The starting design was a 117-residue nanobody modelled against a DXP reductoisomerase C-terminal domain-containing protein. It sat across a target loop and the adjoining helices, making contact through CDR2, CDR3 and part of its framework. All structures and outcomes were computed rather than measured, with each effect judged by comparing predicted interfaces.

Target sequence: MGLAAAGRQGGTMPAVLNAANEQTVDLFLEEHIHFLDIPRLIERTCDQHRQDWRGAPDLELVLQVDGWARQRVGELQVGPSTDSSAHPL

Starting design: QVQLQESGGGLVQAGGSLRLSCKASGITVSTYLMTWYRQAPGKERELVALILTAGSTFTVDSVKGRFTISRDNVQNTVYLEMNNLKPEDTAVYYCNAWHSRTGADYWGQGTQVTVSS

Here is the predicted structure of the unmutated complex.
């Protein structure tokens, strides 16, 4: 999912996209994820937000989904042994 | 026919506790963004807490550590547990259900919470 698609949806999605992008870049620069994980984690985070998307959100809802997106990126990244364990088996 | 029925409000002294309930019929709460709002006289309605469809919860800073939102999917009910209540928490509390796919937006009639000093 690209920025243009998230921007066209509006509502809470731009906040989620921006927050996920900031968080994944930080994780990449801290060497917790690989470069190709960035678009995958952003896409998964935005996809999981779709079931809670809201048009015309108030500011507080925007702040809360921003926080959620950052936490969710971290949760989706947790456990490299669970994410990569299929190959050692 | 969709209905959200809030209950559990009332008069309580500062420092006390209340548990609000939002019982839903006609929808399944786990597929909706469920939010508690409150509105004090002469003020704008404000968000208090929310629970996402996947179960993540959030509360605003003014009530963090004092209020907890939860969901019981068997009873189809959302709760707001309010501890260490302050006079500033006095308001009508509303339950909201929002469905992202359909744009459905349901509100309860509200329950009054009054906190005396």

Residues are numbered sequentially along each chain, not by an antibody scheme, and all substitutions were in the binder. From CDR3, Asn96, Trp98 and Asp105 gathered around target Arg54, while Ser100 lay against the preceding target residues. From CDR2, Leu52 and Thr53 met target Asp52, and Leu50, Leu52 and Phe58 together covered target Gln64 and Trp68 on a helix. Framework Leu47 and Val60 rested on the same helix around target Glu60.

The tryptophan 98 to tyrosine substitution in CDR3 was predicted to enhance affinity. Both rings lay against target Arg54, but tyrosine hydrogen-bonded to the target backbone at Gly55 instead of Trp53. Framework Tyr37 also gained a hydrogen bond to target Asp58, suggesting that the smaller ring let the binder settle more favorably. This design became the current lead.

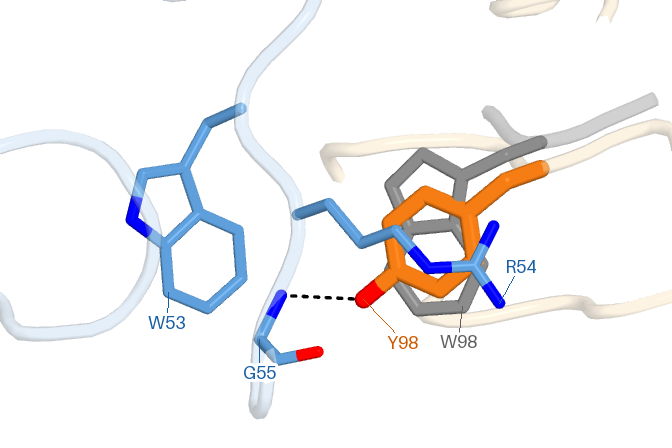
Tryptophan 98 (gray) to tyrosine (orange), with target Trp53, Arg54 and Gly55 in blue. Each close-up shows one of several predicted models, with close polar atoms joined by dashes; the text goes by what most predictions agree on, which may be fewer bonds.

The computed outcome of threonine 59 to asparagine in CDR2, with serine 100 to tyrosine in CDR3, was a large gain in binding. Position 59 only grazed target Gln64 in either form. Tyr100 lacked serine's hydrogen bonds to the target backbone but rested against target Arg50, Gln51 and Trp53, and binder Asn96 lost its bond to target Arg54. Broad aromatic packing may have outweighed these losses, although the two effects were not separated. Both substitutions were carried forward.

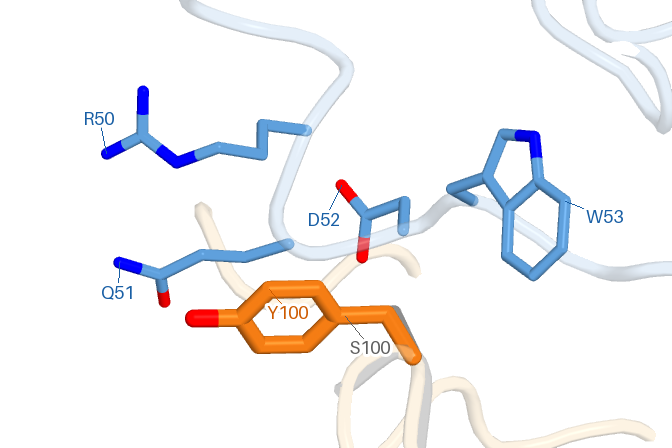
Serine 100 to tyrosine, with target Arg50, Gln51, Asp52 and Trp53.

Given leucine 52 to threonine in CDR2, the design was expected to fall far short of the current lead. Leucine had touched both Asp52 and Trp68 of the target, whereas threonine reached only Asp52. The shorter, more polar side chain probably could not span loop and helix.

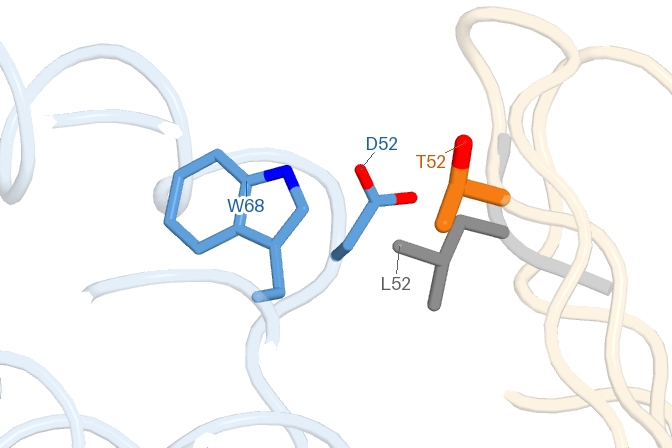
Leucine 52 to threonine, with target Asp52 and Trp68.

Aspartate 105 to threonine in CDR3 seemed to diminish predicted affinity sharply. Aspartate had formed a salt bridge with target Arg54, which neutral threonine cannot supply. That loss was the likely cause, though the new design could not be placed reliably on the target.

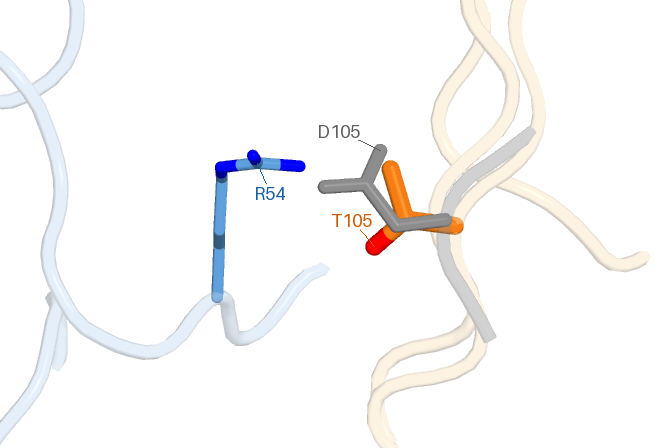
Aspartate 105 to threonine, overlaid on the earlier pose beside target Arg54.

With phenylalanine 58 to tyrosine in CDR2 and tyrosine 100 to glutamate, the binder's modelled hold loosened greatly. Phe58 had covered target Gln64 and Trp68, and Tyr100 had covered target Arg50, Gln51 and Trp53. No dependable arrangement emerged, and neither substitution could be blamed alone.

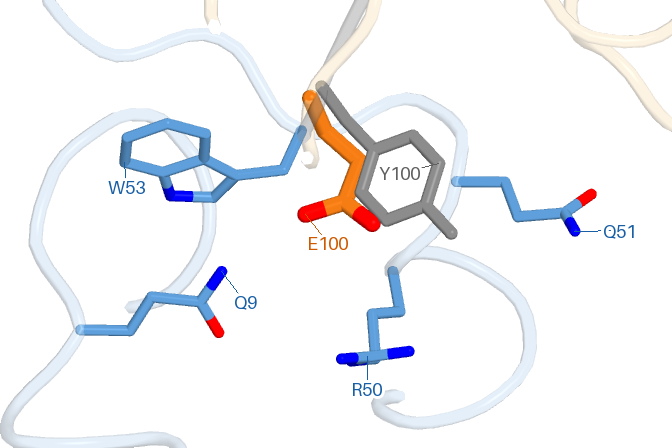
Tyrosine 100 to glutamate, with target Arg50, Gln51 and Trp53.

When leucine 50 to glutamate in CDR2 accompanied tyrosine 100 to serine, the hold was predicted to weaken severely. The pair put a charge where leucine had met target Leu61 and Gln64, and removed the ring beside target Trp53. Either could have mattered, as the resulting geometry was uncertain.

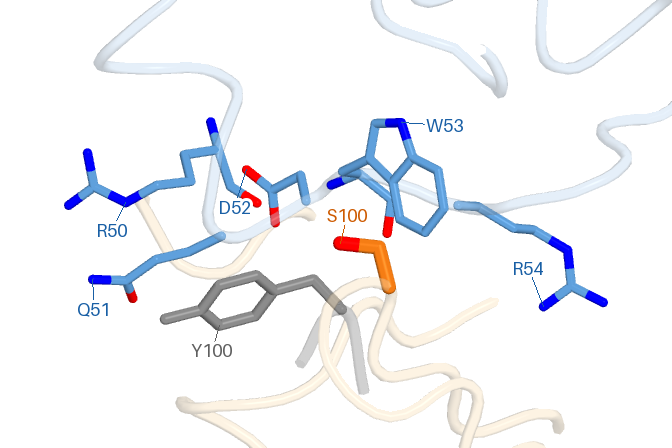
Tyrosine 100 to serine, overlaid on the earlier pose beside target Arg50 through Arg54.

The tyrosine 100 to leucine substitution greatly reduced predicted affinity. Tyrosine had spread across target Arg50, Gln51 and Trp53, and with leucine the binder had no well-defined placement. Hydrophobicity alone was apparently insufficient here, pointing to a role for the flat ring or its hydroxyl.

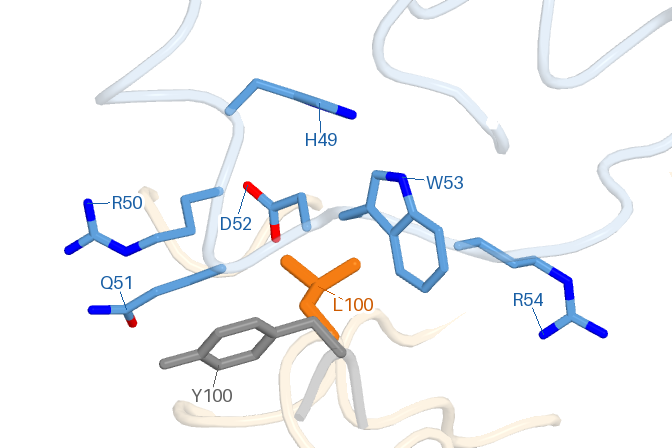
Tyrosine 100 to leucine, overlaid on the earlier pose beside target His49 through Arg54.

The outcome of leucine 50 to lysine was a large loss of computed binding. The new contacts could not be established, but a charged amine would plausibly be costly to bury where leucine had lain against target Leu61 and Gln64.

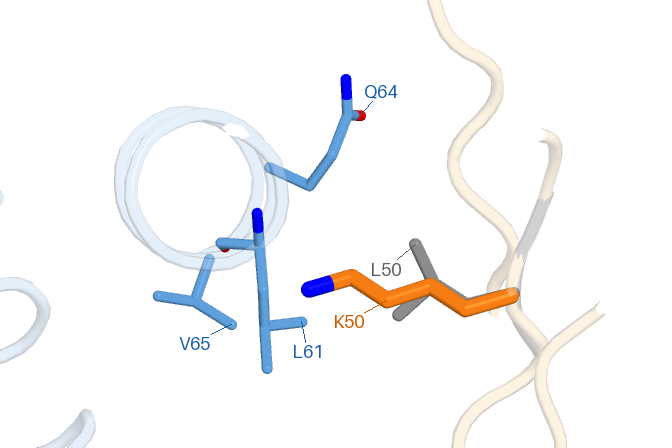
Leucine 50 to lysine, overlaid on the earlier pose beside target Leu61, Gln64 and Val65.

Given leucine 50 to tryptophan, the design was expected to bind far more weakly than the current lead. Its placement was unreliable, but the indole may have been too bulky for the space beside target Leu61 and Gln64. Together with the charged replacements, this suggested that both size and nonpolar character mattered.

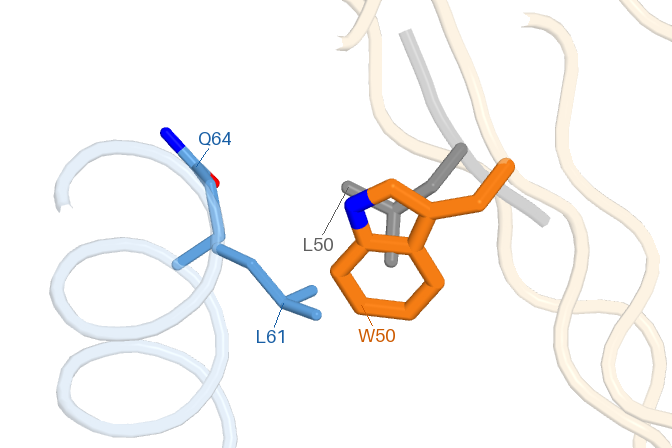
Leucine 50 to tryptophan, with target Leu61 and Gln64.

Phenylalanine 58 to tyrosine, combined with tyrosine 98 to tryptophan, appeared to diminish modelled affinity. Tyr58 kept contact with target Gln64 but lost target Trp68. Trp98 bonded to the target backbone at Trp53 instead of Gly55, and binder Asn96 regained its bond to target Arg54. The decline agreed with the earlier preference for Tyr98, although Tyr58 may have contributed.

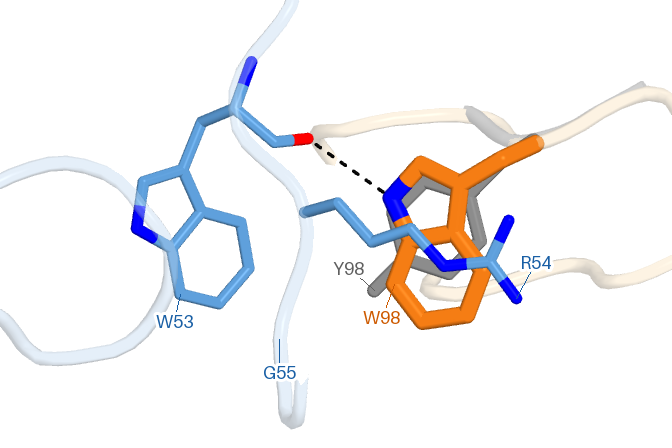
Tyrosine 98 to tryptophan, with target Trp53, Arg54 and Gly55.

With phenylalanine 58 to arginine, the predicted hold tightened. Arginine preserved the packing against target Gln64 and Trp68 and extended it to Gly67. It also hydrogen-bonded to target Gln71 and to both the side chain and backbone of Gln64. Its long stem and polar tip probably suited this mixed aromatic and amide surface. This design became the current lead.

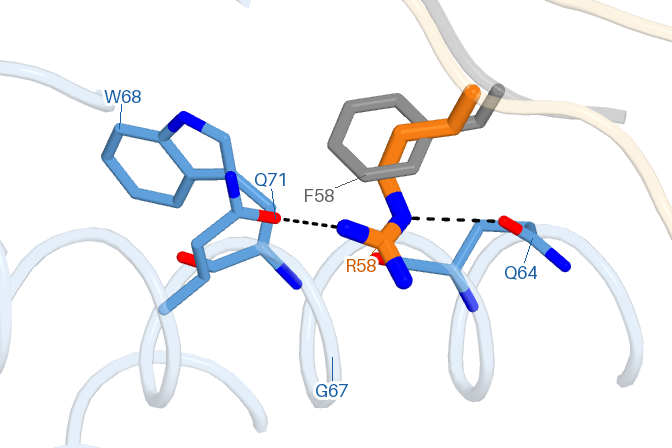
Phenylalanine 58 to arginine, with target Gln64, Gly67, Trp68 and Gln71.

When asparagine 59 to threonine and tyrosine 100 to leucine were both present, the computed hold loosened greatly. Asn59 had only brushed target Gln64, whereas Tyr100 had lain across target Arg50, Gln51 and Trp53. No trustworthy complex was obtained. Leu100 had already been damaging alone, so the contribution of position 59 remained unknown.

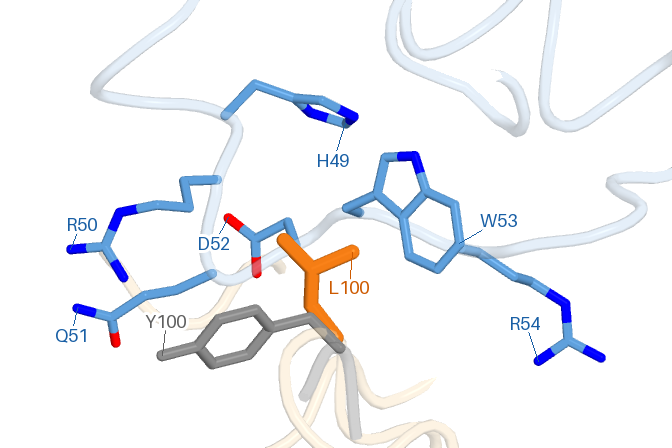
Tyrosine 100 to leucine, superposed on the earlier pose with target His49 through Arg54.

The substitutions threonine 53 to methionine in CDR2 and tyrosine 100 to glutamate together reduced predicted affinity. Met53 stayed against target Gln51 and Asp52 and kept the backbone hydrogen bond to Asp52, but lost the bond made by threonine's hydroxyl. Glu100 touched the same target residues as tyrosine. The missing hydroxyl at position 53, the missing ring at 100, or both may have been responsible.

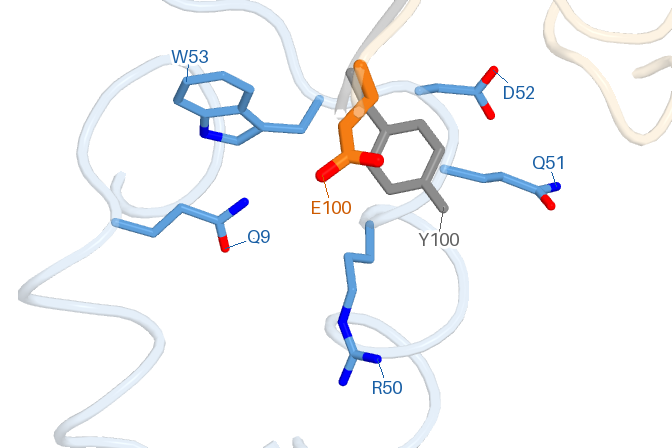
Tyrosine 100 to glutamate, with target Gln9 and Arg50 through Trp53.

The modelled outcome of leucine 33 to arginine in CDR1 was a large loss of binding. Leucine had made only glancing contact with target Asp52, Arg54 and Leu61, and the new complex was poorly defined, so contacts did not explain the result. Crowding or repulsion by target Arg54 was possible.

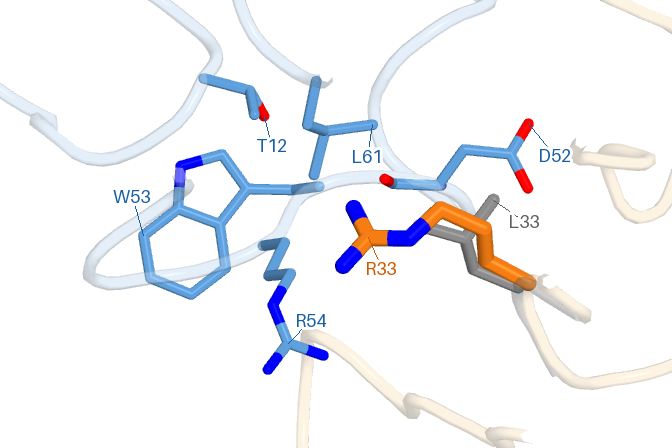
Leucine 33 to arginine, overlaid on the earlier pose beside target Asp52, Arg54 and Leu61.

Given leucine 52 to valine and threonine 53 to serine, the design was expected to trail the current lead by a wide margin. Val52 failed to reach target Trp68, as threonine had at that position. Ser53 retained its hydrogen bonds to target Asp52 but lost the packing against Gln51 and Asp52. Both shortenings may have removed useful surface.

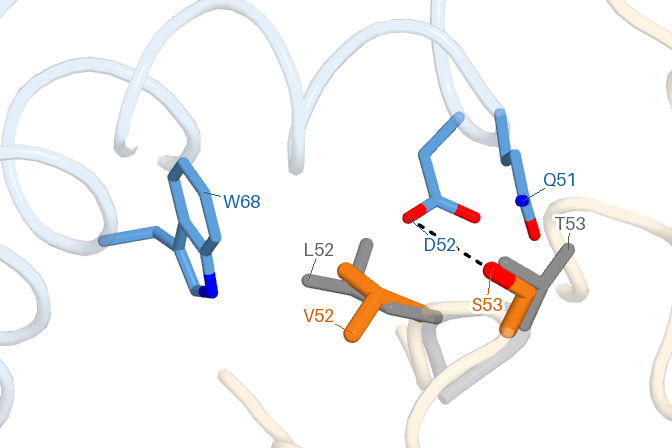
Leucine 52 to valine and threonine 53 to serine, with target Gln51, Asp52 and Trp68.

Tyrosine 98 to glutamate seemed to diminish computed affinity sharply. Glutamate formed a salt bridge and a backbone hydrogen bond with target Arg54, but the bond to target Gly55 disappeared, as did the salt bridge from binder Asp105. The new carboxylate apparently competed with Asp105 for the same arginine.

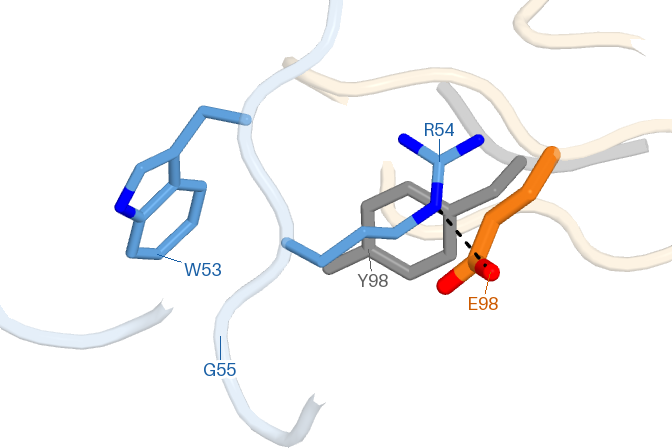
Tyrosine 98 to glutamate, with target Trp53, Arg54 and Gly55.

With tyrosine 98 to lysine, the predicted hold loosened greatly. Lysine lacked the ring that had rested on target Arg54 and the hydroxyl suited to bonding with target Gly55. Its charge may also have repelled the arginine, although the binder's position was too uncertain to tell.

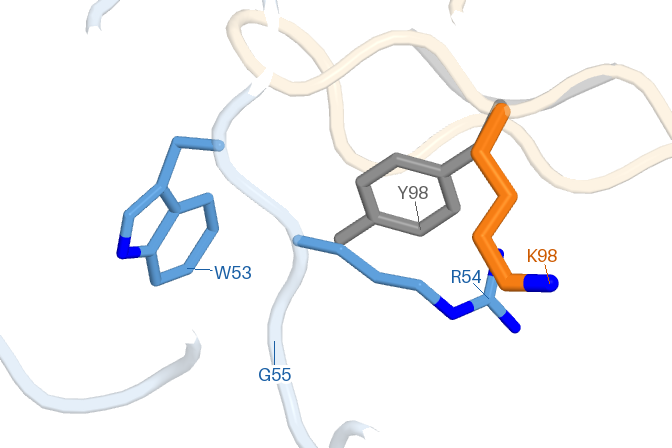
Tyrosine 98 to lysine, overlaid on the earlier pose beside target Trp53, Arg54 and Gly55.

The best design overall combined phenylalanine 58 to arginine, threonine 59 to asparagine, tryptophan 98 to tyrosine and serine 100 to tyrosine. It was predicted to bind far better than the starting design, through a confidently modelled interface.

Final design: QVQLQESGGGLVQAGGSLRLSCKASGITVSTYLMTWYRQAPGKERELVALILTAGSTRNVDSVKGRFTISRDNVQNTVYLEMNNLKPEDTAVYYCNAYHYRTGADYWGQGTQVTVSS

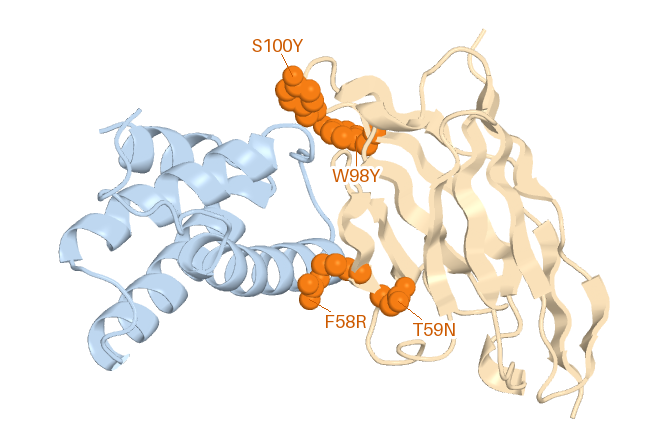
The final complex, with the target pale blue, the binder pale orange and the substituted side chains as orange spheres.

Along the target loop, the predictions favored tyrosine at binder position 100, spread over target Arg50, Gln51 and Trp53, and tyrosine at 98, lying on target Arg54 and bonding to the Gly55 backbone. They also favored Asp105 as that arginine's acidic partner. Binder Thr53 offered both packing and hydrogen bonding at target Asp52, though it was never varied alone.

Along the target helix, the predictions favored a medium-sized nonpolar leucine at binder position 50, a leucine long enough to reach target Trp68 at 52, and an arginine at 58 that both packed and bonded to target Gln64 and Gln71. Framework Tyr37, Leu47 and Val60 added contacts whose importance was untested. The predictions argued against charge or extra bulk at binder position 50, shorter side chains at 52, positive charge at 33 or 98, a competing acid at 98, and removal of the ring at 100 or the carboxylate at 105.